# A minibinder on the surface of an ASCH domain

The surface covered here consists of a short helical stretch and several surrounding loops on an ASCH domain-containing protein from Marinomonas. A 94-residue minibinder meets it mainly with its fifth helix and the loop leading into that helix. No binding was measured: every structure and outcome below is a computed prediction.

Target sequence: MKLYRGVKTIPLDEVQENTYLKLPRKPLNSPQKLHEVADEWFEKTFGIRARSQTIFCTPDIKQALQFGKVVEIVPVFSDKSVCFIFSEEVHDFNEAIAEITDIEDSKKIKDWLESKNYTSLMEFSDIPHDFNGEIMLYCKLYRVIKK

Starting binder: SRLERVLYELLEKVFKVKGLDPDLIEEYAEEMLALFEKHGEAAESKWKGLSDEQLEKVIDTVAEMYDDEDFEGFPISPEGIFNAFLFVAHEVGK

Co-folded model of the target and the binder:
């Protein structure tokens, strides 16, 4: 299993810093309330603000191609804080927009998140072999491998 | 139907911006109509109350989002365009 990401521009340097740890992602293409409530829920549940501080990737190269040019993402394994957050019931987090009747309602957002049985794993090898959805990768450093 | 006209106009604009094969528009429209049926009231509540002028704004905004250089939003797929439409419809209707 490899992790892929679709990008507009392939970076020149192979080793990349997760700059979201210093400058958290802003919800440009997501409802603000969904982003904020989910970030707080992930932090309470797993200790990680998964929407604002992670690198979005997927083991499914076809999914990555829908977002742009495909690169492989490899976290730097000497980092003991590396963590993989995902749900077997959520292929793309934006599915919440269609599934929640009132996306401005914090309780409905939290109920949706709880209903999806999100998982946090520290070992990449523990991810189900057939998983094909979005993974929120928490890391300090990662390598970008051109394909 | 009103939804069908909106979806075809949306898809024509997105496909033009992304340079996608127009022969796929009908397939995308059918998949998106199925997604509206699947999600029922949750999806319907975001767009059905909007005026024609608001829906044109939604269509134009979604097309602009797909013309943007940043892909960290919605994928190029029927589900991606469906979710982008609902997102923008929600924002316009606030």
């Amino acid at each position: 299993m490899k992790l892929y990401r679709g990008v507009k521009t392939i970076p020149l340097d192979e080793v990349q810093e997760n700059t979201y740890l210093k400058l958290p992602r802003k919800p440009l293409n997501s409802p603000q309330k969904l982003h904020e409530v989910a970030d707080e829920w992930f932090e309470k549940t797993f200790g990680i603000r998964a929407r604002s501080q992670t690198i979005f990737c997927t083991p499914d190269i076809k999914q990555a191609l829908q977002f742009g040019k495909v690169v492989e993402i490899v976290p730097v394994f000497s980092d003991k804080s590396v963590c993989f957050i995902f749900s077997e019931e959520v292929h793309d987090f934006n599915e919440a927009i269609a599934e929640i009747t009132d996306i401005e309602d914090s309780k409905k957002i939290k109920d949706w998140l709880e209903s999806k049985n999100y998982t946090s794993l520290m070992e990449f090898s523990d991810i189900p072999h057939d998983f094909n959805g979005e993974i929120m990768l928490y890391c300090k450093l990662y390598r970008v491998i051109k394909k | 139907s009103r939804l069908e006209r909106v979806l075809y106009e949306l898809l024509e604009k997105v496909f033009k911006v992304k340079g996608l094969d127009p022969d796929l528009i009908e397939e995308y429209a059918e998949e998106m109509l199925a997604l509206f049926e699947k999600h029922g009231e949750a999806a319907e509540s975001k767009w059905k109350g909007l005026s024609d002028e608001q829906l044109e704004k939604v269509i134009d905004t979604v097309a602009e989002m797909y013309d943007d250089e940043d892909f960290e939003g919605f994928p190029i797929s029927p589900e991606g365009i469906f979710n982008a439409f609902l997102f923008v419809a929600h924002e316009v209707g606030k």

Each variant is compared with its parent, the best design up to that point. All changes are made in the binder, and residues of the target are identified as such.

## Helix 5 and the loop before it

N83, in helix 5, rests against target N94. Does N83L strengthen predicted binding? Yes, it does. Leucine keeps that contact and also reaches target E95, probably because its nonpolar branch fits against the carbon portions of these polar side chains. This variant becomes the parent.

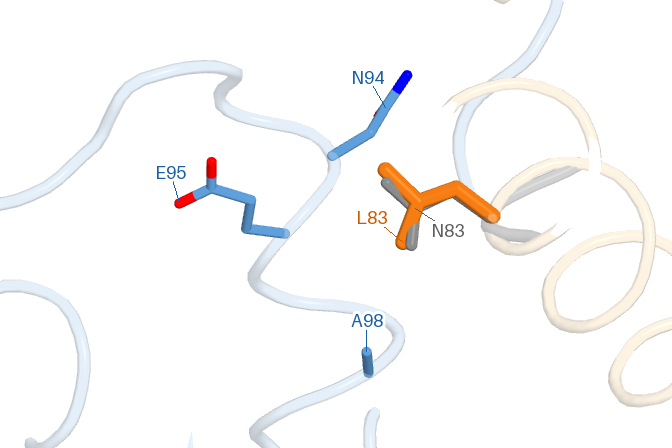
N83L beside target N94, E95 and A98, with the old side chain in gray, the new one in orange and target residues in blue. These views use one predicted model apiece and draw its polar contacts as dashes; the text counts only contacts that most of the models share.

One turn along, L86 sits against target A98. Would L86Y help or hurt the modelled interaction? It hurts badly. Tyrosine still touches A98, but the binder shifts: its H39 leaves A98 for target E95 and E99, and its F74 loses target N94 and I97. The ring is probably too bulky for this spot, and leucine stays.

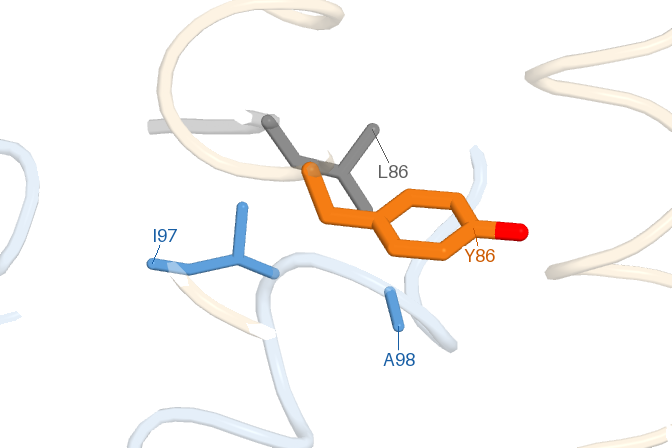
L86Y with target I97 and A98.

Loop residue F74 touches target N29, N94 and I97. H90, in helix 5, lies against target P31, I103 and E104 and hydrogen-bonds to E104. Does combining F74H and H90F lose or gain predicted affinity? Neither, so the parent stands. H74 loses I97 but hydrogen-bonds to the backbone of target N29, while F90 keeps all three neighbors without the hydrogen bond. Both changes may be harmless, or they may offset each other.

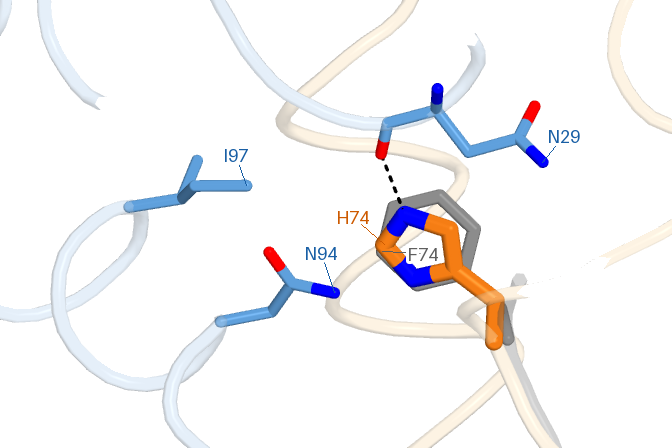
F74H with target N29, N94 and I97.

Is predicted binding worse or better with H90Q, which removes the ring lying on target P31, I103 and E104? Much worse, and histidine is kept. Glutamine touches only I103 and makes no hydrogen bond to E104. Since the variant containing F90 also lacks that bond yet holds up, the flat ring seems the more important feature.

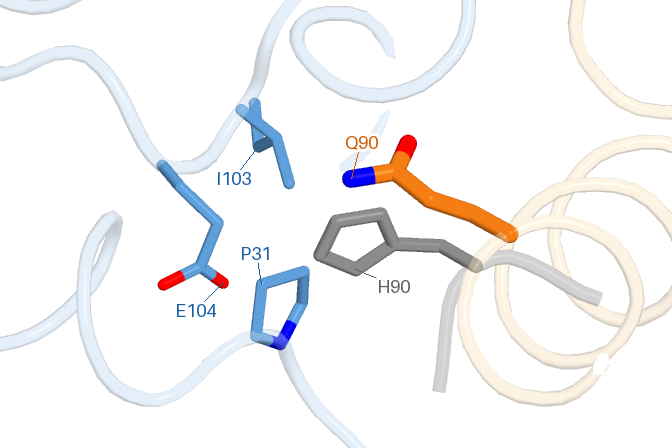
H90Q with target P31, I103 and E104.

## Helix 3 and the target backbone

K46, in helix 3, hydrogen-bonds to the backbone of target I97 and I100. Is K46T predicted to strengthen or weaken binding? It is predicted to weaken it greatly. Threonine makes no lasting contact with the target. It is probably too short to reach the carbonyl oxygens near the end of the target helix, which suit lysine's positive tip. Lysine stays.

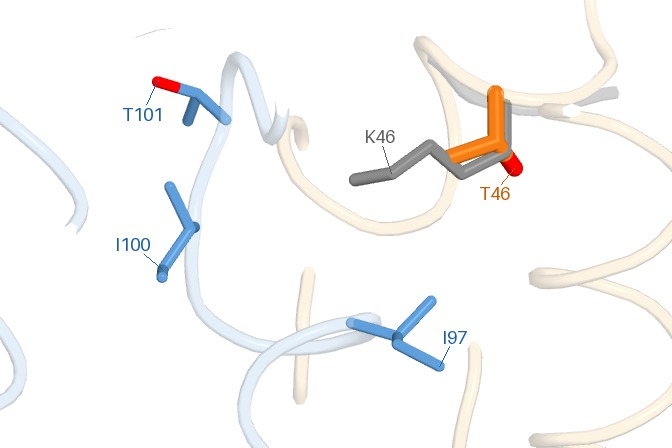
K46T with target I97, I100 and T101.

## Where the loop meets helix 5

The parent's F74 touches target N29, N94 and I97, and its L83 touches target N94 and E95. Do F74W and L83M together reduce the binder's predicted hold? Yes, sharply, and both are dropped. Tryptophan loses I97, while methionine adds target D92. Crowding by the larger ring is plausible, but this variant cannot show which change is responsible.

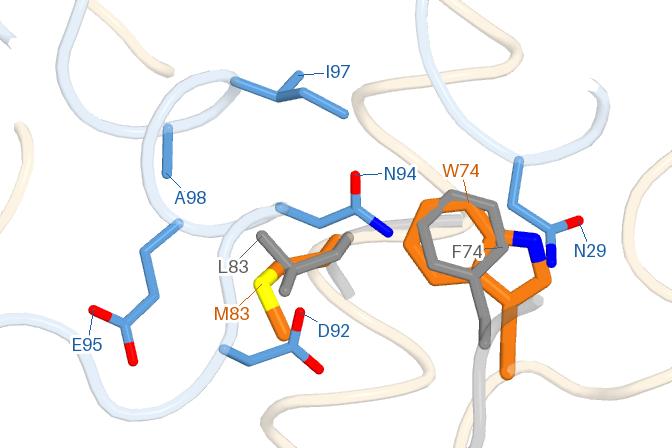
F74W and L83M with target N29, D92, N94, E95, I97 and A98.

Loop residue P75 lies against target Q66 and F67, whereas E79 in helix 5 has no persistent partner on the target. Does pairing P75A with E79K strengthen predicted binding? Yes, and both pass into the new parent. Alanine keeps proline's contacts, and K79 forms a salt bridge with target E95. Replacing a negative charge with a positive one near this acidic patch is an attractive explanation, although alanine may contribute too.

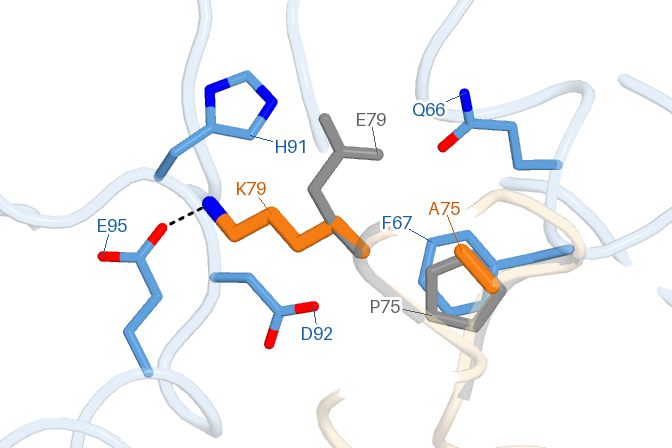
P75A and E79K with target Q66, F67, H91, D92 and E95.

I76, in the loop, makes a backbone-to-backbone hydrogen bond with target Q66. Would I76V help or hurt the computed interaction? Neither, really. The bond persists, presumably because it does not need the methyl group that is removed. The parent keeps isoleucine.

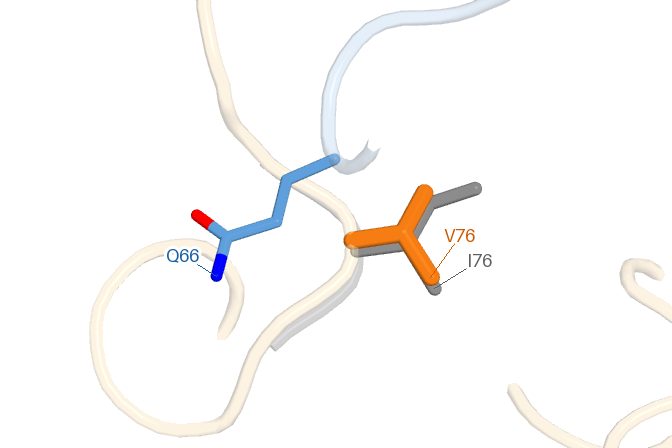
I76V with target Q66.

F87, in helix 5, covers target N29, S30 and P31. Does F87Y lose or gain predicted affinity? There is no clear gain or loss. Tyrosine covers the same residues, and its hydroxyl appears to add nothing useful. Phenylalanine remains.

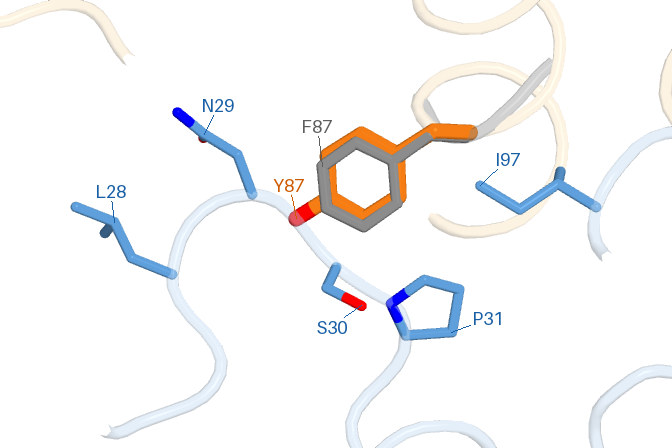
F87Y with target L28, N29, S30, P31 and I97.

In the current parent, F74 touches target N29 and N94. Is predicted binding worse or better with F74L? Better, and this variant becomes the parent. Leucine touches only N29, but its neighbors rearrange. Binder G73 moves its backbone hydrogen bond from target N94 to N29, binder F71 reaches target L28, and binder K46 settles against target I97. Binder E72 loses a backbone bond to target N29, and binder A75 leaves target Q66. The smaller side chain may let the loop seat more comfortably.

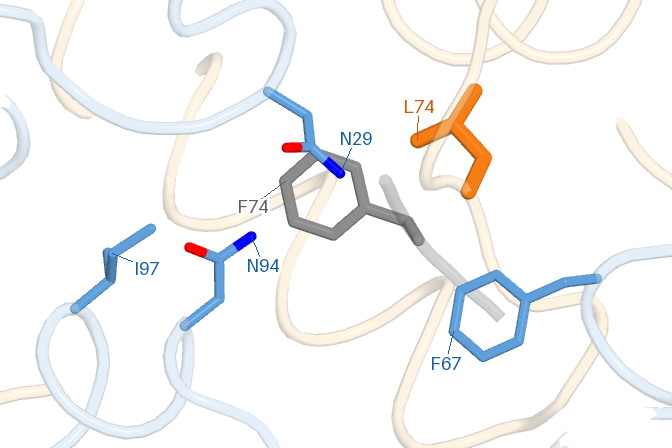
F74L with target N29, F67, N94 and I97.

## Contacts from helix 3, the loop and helix 5

E41, in helix 3, only grazes target T101, and I76 still bonds through its backbone to target Q66. Are E41D and I76V together predicted to strengthen or weaken binding? Neither; it stays about the same. Both shorter residues behave like the ones they replace, which suggests that the lost length contributes little. Neither change is kept.

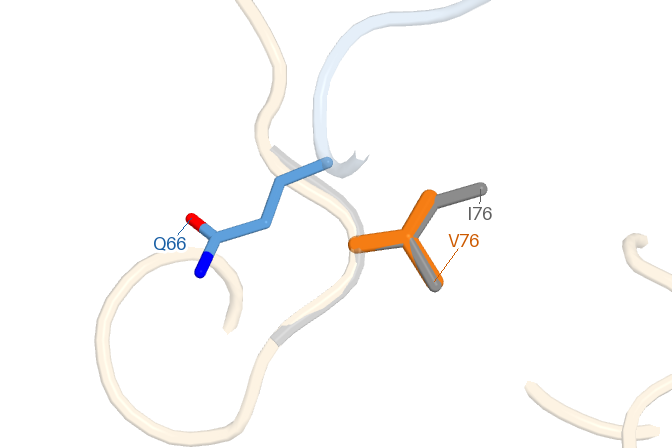
I76V with target Q66.

L83 now rests on target D92 and N94. Does L83A reduce the modelled hold on the target? Yes, the hold is weaker. Alanine merely brushes target N94 and I97, and binder K46 no longer packs against I97. Taken with N83L, this suggests that the position needs both size and nonpolar character. Leucine stays.

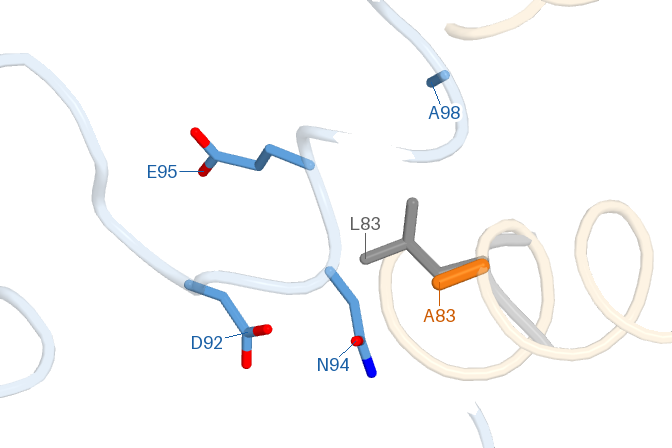
L83A with target D92, N94, E95 and A98.

## The loop from 71 to 75

F71 lies against target L28 and N29. Does F71Y strengthen predicted binding? No, it stays about the same, and the change is not adopted. Tyrosine hydrogen-bonds to the backbone of target L28 but loses N29, perhaps an even trade.

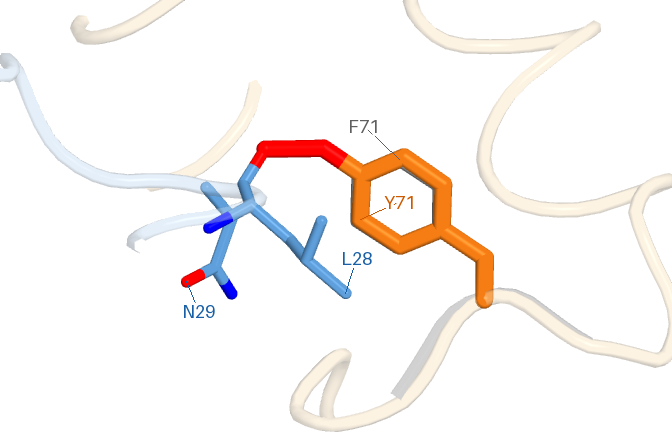
F71Y with target L28 and N29.

A75 touches target F67. Would A75M help or hurt the predicted interaction? It makes little difference, so alanine remains. Methionine also reaches target Q66 and D92, but binder L83 loses D92. The longer side chain may partly take over a neighbor's contact.

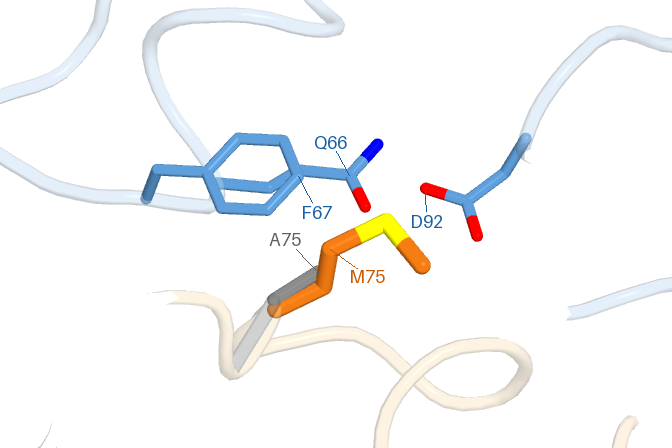
A75M with target Q66, F67 and D92.

Does F71M, which removes the ring resting on target L28 and N29, lose or gain predicted affinity? Neither, and the parent is unchanged. Methionine keeps L28, while binder M65 picks up N29. A sizeable nonpolar group seems sufficient here, aromatic or not.

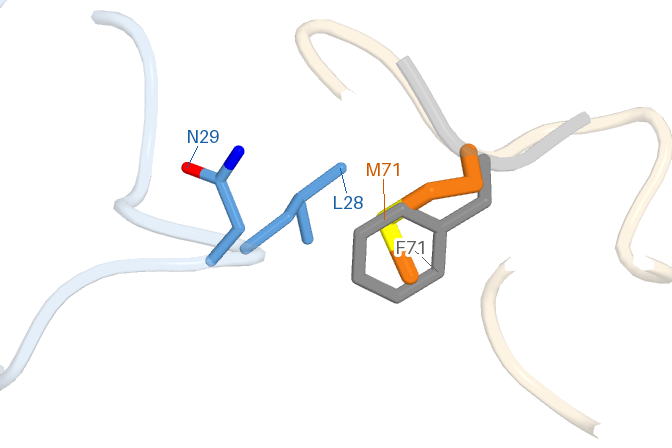
F71M with target L28 and N29.

E72 hydrogen-bonds to target Y20. Is computed binding worse or better with E72I? It is essentially unchanged, and glutamate stays. Isoleucine gives up the bond and only skims target L28. The bond may be worth little because water can take its place.

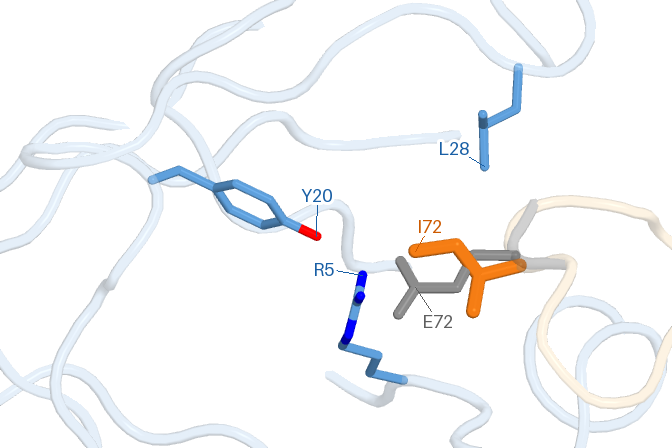
E72I with target R5, Y20 and L28.

Is E72Q, an uncharged version of that same partner of target Y20, predicted to strengthen or weaken binding? Neither, so it is not kept. Glutamine also loses the bond and makes only glancing contact with target K8 and L28. Together, the two variants suggest that neither the bond nor the charge matters much.

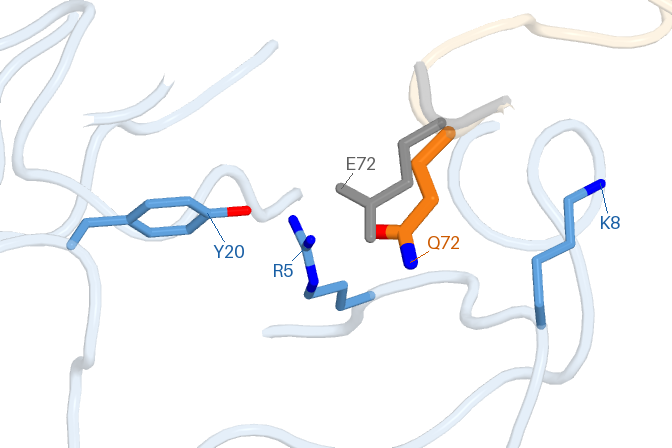
E72Q with target R5, K8 and Y20.

## The complete interface

The best design carries F74L, P75A, E79K and N83L. It is predicted to bind far better than the starting binder, and its interface is modelled with confidence.

Final binder: SRLERVLYELLEKVFKVKGLDPDLIEEYAEEMLALFEKHGEAAESKWKGLSDEQLEKVIDTVAEMYDDEDFEGLAISPKGIFLAFLFVAHEVGK

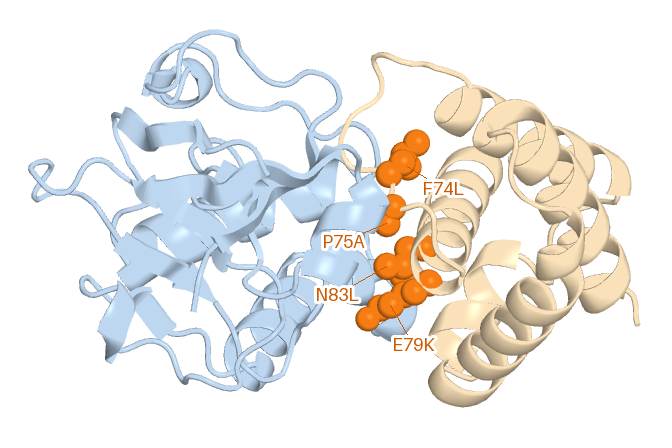
The whole final complex, with the target in pale blue, the binder in pale orange and side chains that differ from the start as orange spheres.

The predictions favor a binder anchored by helix 5 and by a long, positive lysine at 46 that reaches the backbone of target I97 and I100. Along helix 5, they favor leucine at 83 against target N94, leucine at 86 against target A98, an aromatic ring at 87 over target N29 to P31, and a flat ring at 90 against target P31, I103 and E104. Lysine at 79 suits target E95, though it appears only alongside alanine at 75. In the loop, leucine is preferred to phenylalanine at 74, while 71, 72, 75 and 76 tolerate the alternatives tried.

The predictions argue against shortening 46 or 83, putting a bulky ring at 86, replacing the ring at 90 with glutamine, or combining tryptophan at 74 with methionine at 83.